Engineer: The target is a helix-turn-helix protein from Bacillales: MERKCILGEILREENLTQTKLAEISGVPQSAVSRYSKGQSRLYDINHLFALAKALDRSIEDLFAEEQ

The starting design is an antibody Fv: VH: EVQLVESGGGLVQPKGSLKLSCAASGFTFSDYAMNWVRQAPGKGLEWVARIQDKSQNYATYYADSVKDRFTISRDDSQSMLYLQMNNLKTEDTAMYYCVRELKRDRFSPTRRVFEYWGQGTLVTVSA VL: DIQMTQSTSSLSASLGDRVTISCRASQDIELHLNWYQQKPDGTVKVLIYYASRLQSGVPSRFSGSGSGTDYSLTISNLEQEDIATYFCQQVLWYPLTFGGGTKLEIK

Predicted structure:
Amino acid sequence: MERKCILGEILREENLTQTKLAEISGVPQSAVSRYSKGQSRLYDINHLFALAKALDRSIEDLFAEEQ
Amino acid sequence: EVQLVESGGGLVQPKGSLKLSCAASGFTFSDYAMNWVRQAPGKGLEWVARIQDKSQNYATYYADSVKDRFTISRDDSQSMLYLQMNNLKTEDTAMYYCVRELKRDRFSPTRRVFEYWGQGTLVTVSA
Amino acid sequence: DIQMTQSTSSLSASLGDRVTISCRASQDIELHLNWYQQKPDGTVKVLIYYASRLQSGVPSRFSGSGSGTDYSLTISNLEQEDIATYFCQQVLWYPLTFGGGTKLEIK
């Protein structure tokens, strides 16, 4: 079971820029950009909690299965 | 059909405590994020606290002015929303509204839309 | 914190008029803005969400517009029942701040 970060899709659905998400979450914009591409294998746990809080999602909801 | 009925308001002295309740009916309470919003007499609206539904692990959020003094909670089995208010101050005097958000949709992520409002319960903090 | 400013606190207009109420955010809120109506008896309902989306059951004479930091609520063909105070609210990030309100009166 492979999972992929769907942050990029979430930003498009919510009409939210990477820059604004970085600002409200406190996560560096470079990390938001990397995570949004969906190919990262390593995630900072503190980033995940901050992003989830900013987006009204659980951490699990930032990822989807690739099938 | 949808009803939100607040109760538990009243007169309380500074540094006192009070617990507000909101009885919800006419909808599946567990599907909705809930809020408290207050309005001091003759003033505007101020958001106080938010609690998410079960799918978001009941995450809670507070305005800075009430953080560490107020606790929002819910009981989905009884369709009840609560606000425990401790160490009350005169600036907490307000009408307190129970607010239901627009239902969260997996395909249309959260808008934080305050859709239905109760009639409010008055809290007066006076020496 | 994101501050919301409604520069007009009170507004008088005649029946049938078109009225525009302004709301300005202290930073770009990317359309994360709602409009509420509070009737004189204290009852509150949402009119517009996500800057321009009309809530179900709200008359089409209400409309919302704007982007970035500048947003507006427009009421066309003003009716007696529109006597109320109107609040904007940003919902981009906590605290979920309201504007100070604009009281609308019919002269």

How does it sit on the target?

Analyst: It has no reliably predicted placement. Every structure, gain, loss and neutral effect here is a computational estimate, not a measurement. HC and LC mark the antibody's heavy and light chains, each numbered sequentially. Each candidate is built on and compared with the reference, the best design so far.

Engineer: HC Pro109Arg + HC Arg112Pro + LC Trp93Leu: keep or toss, binding-wise?

Analyst: Toss; predicted binding worsens. These substitutions move a proline within CDR-H3 and remove an aromatic ring from CDR-L3. Neither design docks convincingly, so contacts cannot explain the loss.

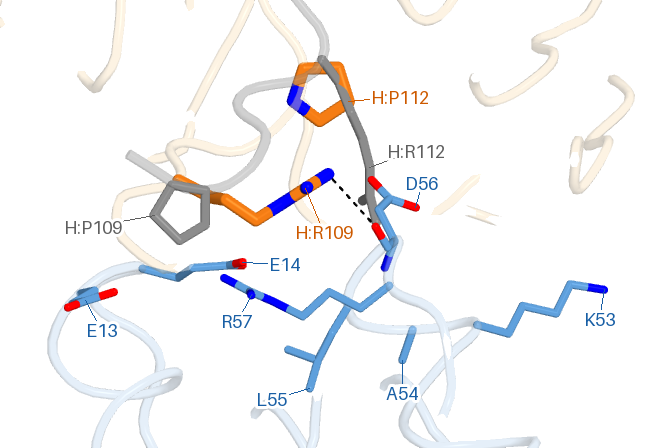
HC Pro109Arg + HC Arg112Pro, old side chains gray and new orange, with target residues including Glu14, Ala54 and Asp56 in blue. The close-ups each come from a single predicted structure, whose polar contacts are dashed; the discussion ignores those that don't recur across predictions.

Engineer: Is binding preserved with HC Pro109Tyr + HC Arg111Gly + LC Leu92Phe?

Analyst: No, it's predicted to fall. The same two loops gain aromatic rings and CDR-H3 loses a charge, but there is still no dependable interface to interpret.

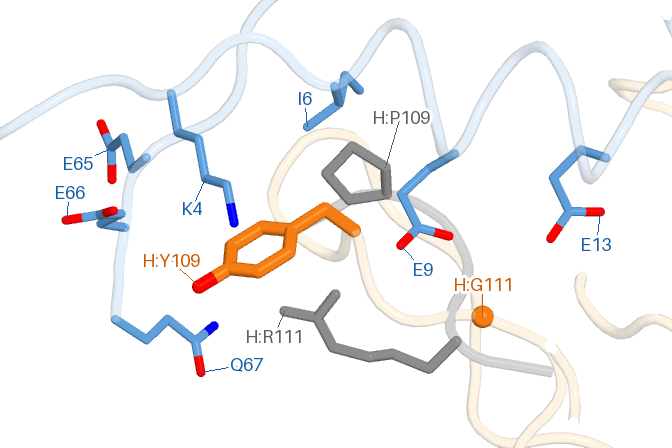
HC Pro109Tyr + HC Arg111Gly, with the old binder overlaid on the new pose and target residues including Ile6, Glu9 and Glu65.

Engineer: Does HC Gln56Leu strengthen or weaken the complex?

Analyst: It greatly strengthens the modelled complex and gives us a new reference. A defined placement emerges, with this CDR-H2 leucine against the target's Asp56, Arg57 and Ser58 loop. Even charged residues offer carbon surfaces, and leucine's size and nonpolar shape probably suit these.

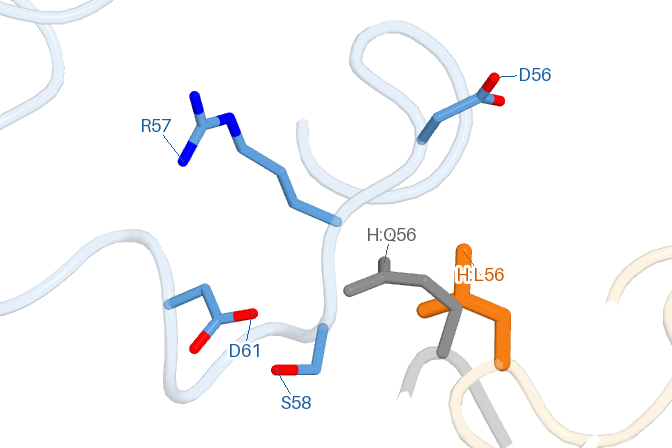
HC Gln56Leu with target Asp56, Arg57, Ser58 and Asp61.

Engineer: HC Ser108Leu + LC Trp93Asp + LC Tyr94Phe: keep or toss?

Analyst: Toss; computed binding drops sharply and the placement becomes uncertain. In the reference, LC Trp93 rests on target Ile24, Lys53 and Ala54, LC Tyr94 grazes target Asp56, and HC Ser108 has no consistent partner. The loss cannot be assigned to any one substitution.

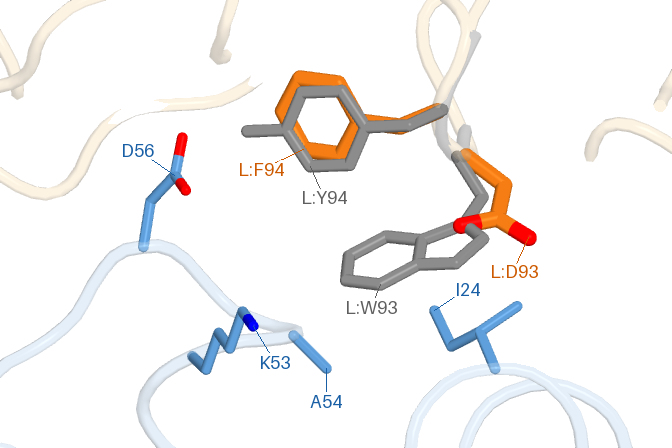
LC Trp93Asp + LC Tyr94Phe, overlaid on the earlier pose, with target Ile24, Lys53, Ala54 and Asp56.

Engineer: Does binding survive HC Thr110Ser + LC Glu30Asn + LC Trp93Asp?

Analyst: It survives and improves in the prediction, so all three carry forward. In CDR-L1, Glu30 contacts target Leu16, Thr17 and Lys20, hydrogen-bonding to Thr17. Its replacement keeps Leu16 and bonds to the target's Asn15 backbone. LC Asp93 retains only target Ile24, so the tryptophan is dispensable here. HC position 110 makes no lasting contact either way. Elsewhere, HC Arg111 and LC His32 gain hydrogen bonds to the backbones of target Ala54 and Glu14, respectively, which may contribute.

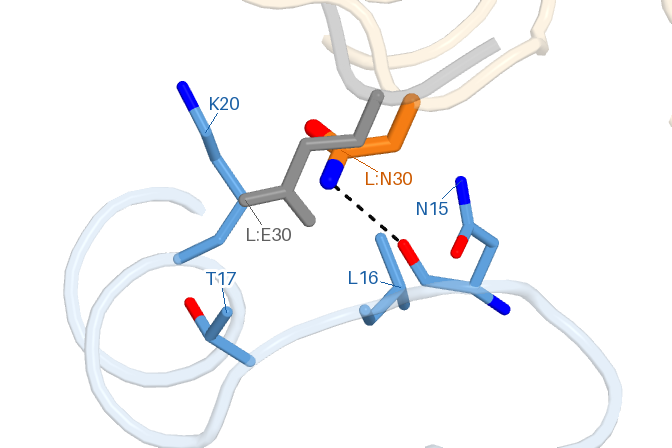
LC Glu30Asn with target Asn15, Leu16, Thr17 and Lys20.

Engineer: Is the complex stronger or weaker with HC Leu56Asn + HC Arg106His + HC Arg111Tyr?

Analyst: Weaker, as modelled. HC Asn56 trades leucine's packing for a hydrogen bond to the target's Arg57 backbone. In CDR-H3, Arg106 and Arg111 form salt bridges with target Asp61 and Glu14, respectively, whereas the histidine only brushes the target and the tyrosine disengages. Lost packing and lost charge pairing are both plausible causes.

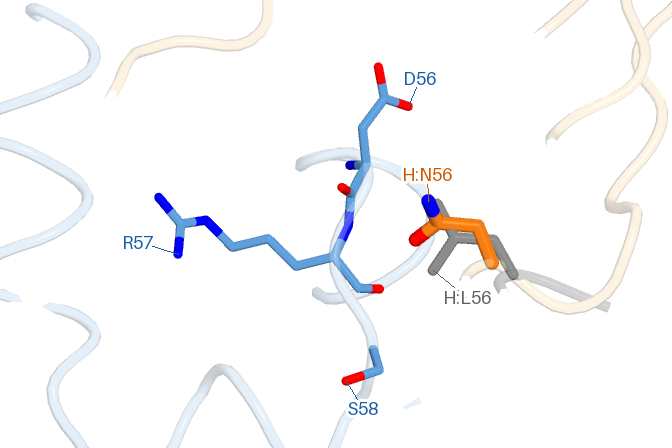
HC Leu56Asn with target Asp56, Arg57 and Ser58.

Engineer: Keep or toss HC Leu56Phe + HC Arg111Lys + LC Asp93Glu?

Analyst: Toss; expected binding declines. HC Phe56 loses target Ser58. HC Lys111 keeps the salt bridge to target Glu14 but drops the bond to Ala54. LC Glu93 still meets target Ile24 but comes close to Glu23, while HC Glu101 approaches target Asp56. Repulsion between these acids may outweigh a new salt bridge from HC Arg104 to target Glu14.

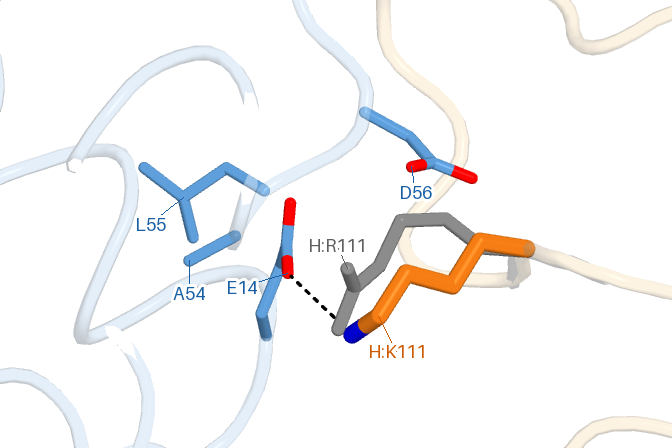
HC Arg111Lys with target Glu14, Ala54, Leu55 and Asp56.

Engineer: Is binding preserved with HC Arg111Tyr + LC His32Arg + LC Tyr94Phe?

Analyst: Preserved and improved, by prediction, making this candidate the reference. LC Arg32 keeps histidine's bond to the target's Glu14 backbone, and its longer side chain also reaches Leu16. HC Tyr111 gives up arginine's contacts, and LC Phe94 loses a faint touch on target Asp56. However, HC Ser110 now hydrogen-bonds to that aspartate, HC Arg104 lies against it, and the HC Thr60 backbone bonds to target Lys53. These gains may compensate, though no substitution earns the credit alone.

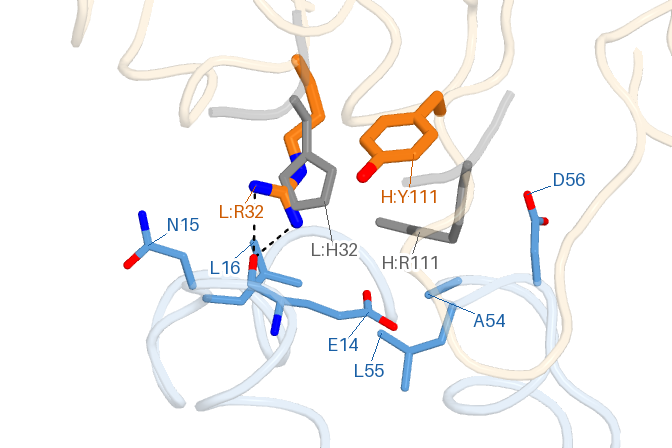
HC Arg111Tyr + LC His32Arg with target residues including Glu14, Leu16, Ala54 and Asp56.

Engineer: Does LC Asp28Lys strengthen or weaken the complex?

Analyst: It severely weakens the predicted complex. The backbone of LC Asp28 hydrogen-bonds to target Lys20, while its replacement finds no stable contact. A positive charge near Lys20 may be unfavorable, since any backbone could in principle offer that bond.

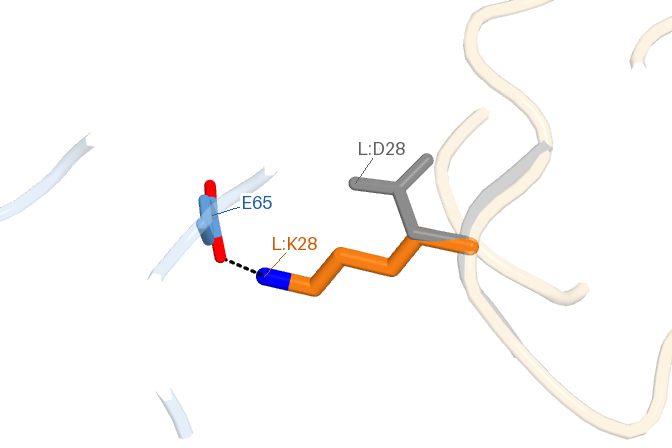
LC Asp28Lys, with the old binder overlaid on the new pose and target Glu65.

Engineer: HC Gln52Glu + HC Leu56Tyr + LC Asp93Met: keep or toss?

Analyst: Toss; modelled binding worsens. HC Gln52 hydrogen-bonds to target Asp56, whereas glutamate puts a like charge beside it, probably at a cost. HC Tyr56 loses target Ser58, as phenylalanine does. LC Met93 touches target Glu23 as well as Ile24, without rescuing the combination.

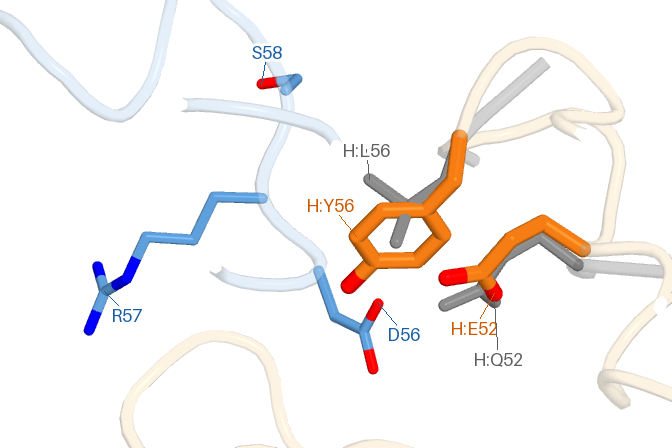
HC Leu56Tyr + HC Gln52Glu with target Asp56, Arg57 and Ser58.

Engineer: Does binding hold up with HC Arg112Glu + LC Asn30Asp + LC Tyr50Phe?

Analyst: No, it's predicted to fall steeply, leaving no trustworthy placement. In the reference, HC Arg112 forms a salt bridge with target Asp56 and bonds to the Ala54 backbone, so reversing its charge is a likely problem. But LC Asn30 lies against target Leu16 and LC Tyr50 skims target Glu14 and Asn15, so those substitutions could also matter.

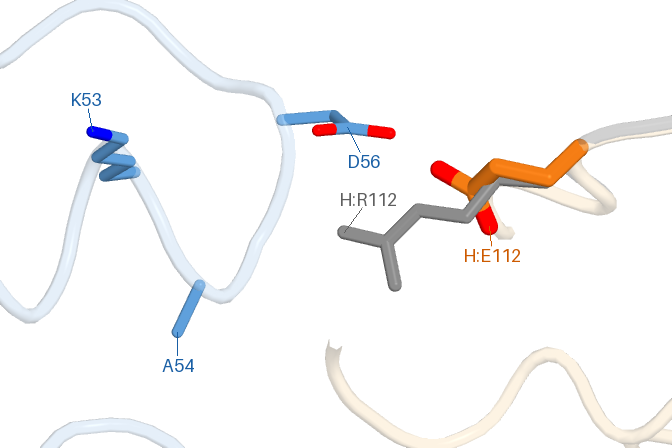
HC Arg112Glu, overlaid on the earlier pose, with target Lys53, Ala54 and Asp56.

Engineer: Does LC Arg53Lys strengthen or weaken the complex?

Analyst: Neither; predicted binding is about the same, and the reference stays. Neither side chain at this CDR-L2 position consistently reaches the target. HC Arg104 exchanges its packing on target Asp56 for a salt bridge to Glu14 and hydrogen bonds to the target backbone, with no clear net benefit.

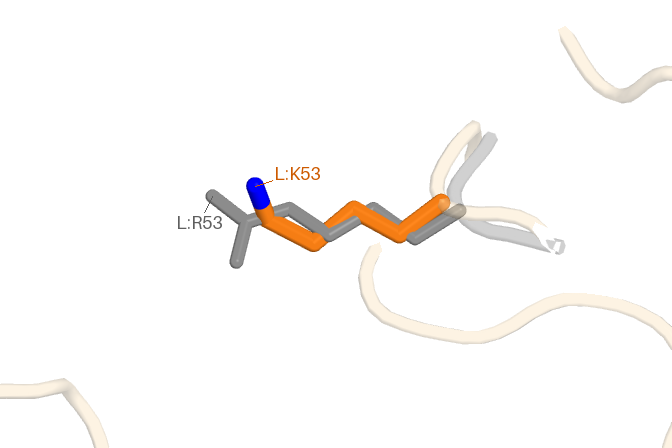
LC Arg53Lys, with no target residue near enough to draw.

Engineer: Keep or toss HC Leu56Gln + HC Ser110Trp + HC Arg112His?

Analyst: Toss; computed binding decreases. All three loosen their hold on target Asp56. HC Gln56 contacts only target Arg57 and Ser58, HC Trp110 loses serine's hydrogen bond, and HC His112 offers a glancing contact in place of a salt bridge. HC Arg106 also loses its pairing with target Asp61. Together, these losses probably explain the decline.

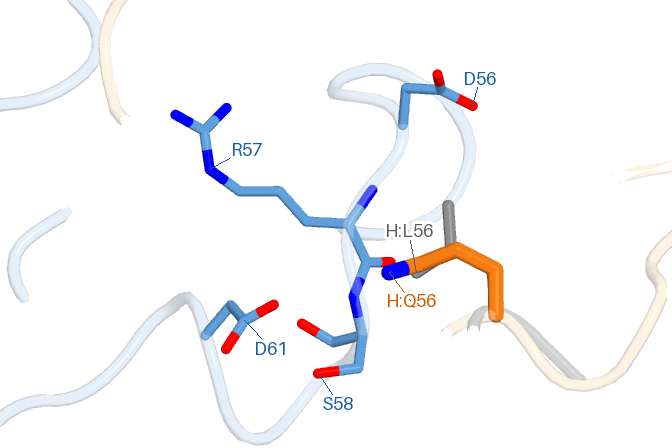
HC Leu56Gln with target Asp56, Arg57, Ser58 and Asp61.

Engineer: Is binding preserved with HC Arg50Tyr + HC Leu56Val + LC Leu92Tyr?

Analyst: No, it's greatly reduced in the prediction. The candidate removes the charge that pairs HC Arg50 with target Asp56, shortens HC Leu56, and puts a ring where LC Leu92 nestles against target Lys20 and Ile24. Any could hurt, and the new placement is too uncertain to tell which.

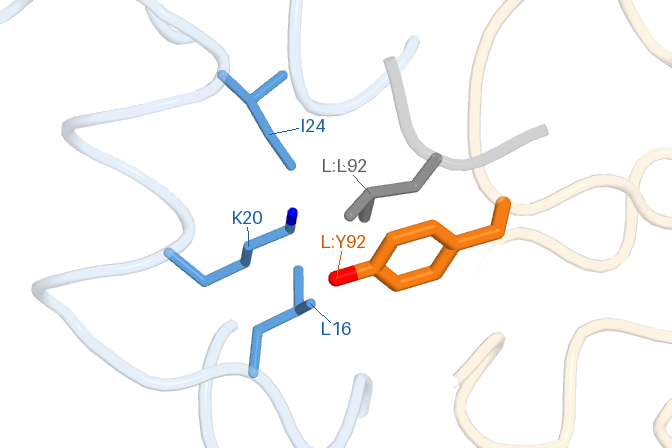
LC Leu92Tyr with target Leu16, Lys20 and Ile24.

Engineer: Is the complex stronger or weaker with HC Arg106Leu + LC Asn30Glu + LC Tyr50His?

Analyst: Much weaker, as modelled, with no settled orientation. Leucine cannot reproduce the salt bridge from HC Arg106 to target Asp61. The LC substitutions also alter residues beside target Leu16, Glu14 and Asn15, so that bridge is only one suspect.

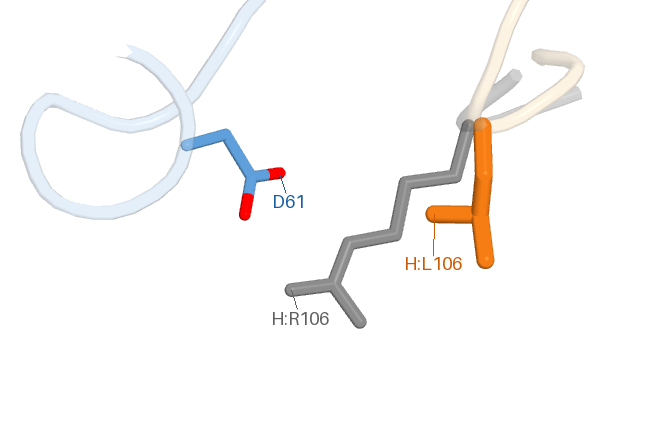
HC Arg106Leu, overlaid on the earlier pose, with target Asp61.

Engineer: HC Arg112Leu: keep or toss?

Analyst: Toss; predicted binding is far worse, and the docking becomes unreliable. Leucine's side chain can neither pair with target Asp56 nor hydrogen-bond to the Ala54 backbone. This lone substitution suggests those interactions matter, consistent with the glutamate and histidine candidates.

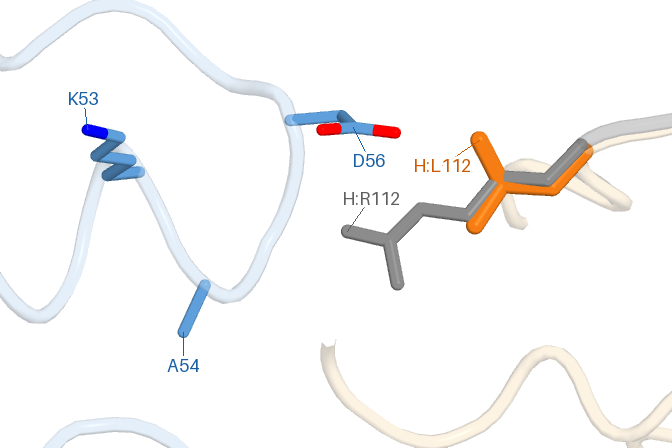
HC Arg112Leu, overlaid on the earlier pose, with target Lys53, Ala54 and Asp56.

Engineer: Which design comes out best?

Analyst: The one carrying HC Gln56Leu + HC Thr110Ser + HC Arg111Tyr + LC Glu30Asn + LC His32Arg + LC Trp93Asp + LC Tyr94Phe. Its predicted binding is far better than the start's, and its interface is confidently modelled. Its sequence is: VH: EVQLVESGGGLVQPKGSLKLSCAASGFTFSDYAMNWVRQAPGKGLEWVARIQDKSLNYATYYADSVKDRFTISRDDSQSMLYLQMNNLKTEDTAMYYCVRELKRDRFSPSYRVFEYWGQGTLVTVSA VL: DIQMTQSTSSLSASLGDRVTISCRASQDINLRLNWYQQKPDGTVKVLIYYASRLQSGVPSRFSGSGSGTDYSLTISNLEQEDIATYFCQQVLDFPLTFGGGTKLEIK

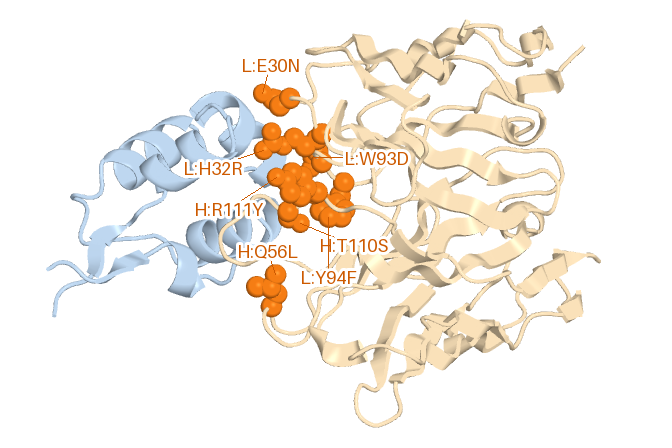
The final complex, target pale blue and binder pale orange, with side chains that differ from the start as orange spheres.

Engineer: What does this target want from a binder?

Analyst: The predictions favor surrounding target Asp56 with positive charges and hydrogen-bond donors: HC Arg50, Gln52, Ser110 and Arg112. They also favor a medium-sized nonpolar side chain, HC Leu56, along that loop, and HC Arg106 opposite target Asp61. On the light-chain side, they favor LC Asp28 near target Lys20, polar LC Asn30 and long LC Arg32 around target Leu16, and nonpolar LC Leu92 and short LC Asp93 against target Ile24.

Single substitutions support HC Leu56, HC Arg112 and LC Asp28; the rest depends on combinations and modelled contacts. The predictions discourage replacing those three, stripping the HC arginines at 50 and 106, or bringing acids close to target Asp56 or Glu23.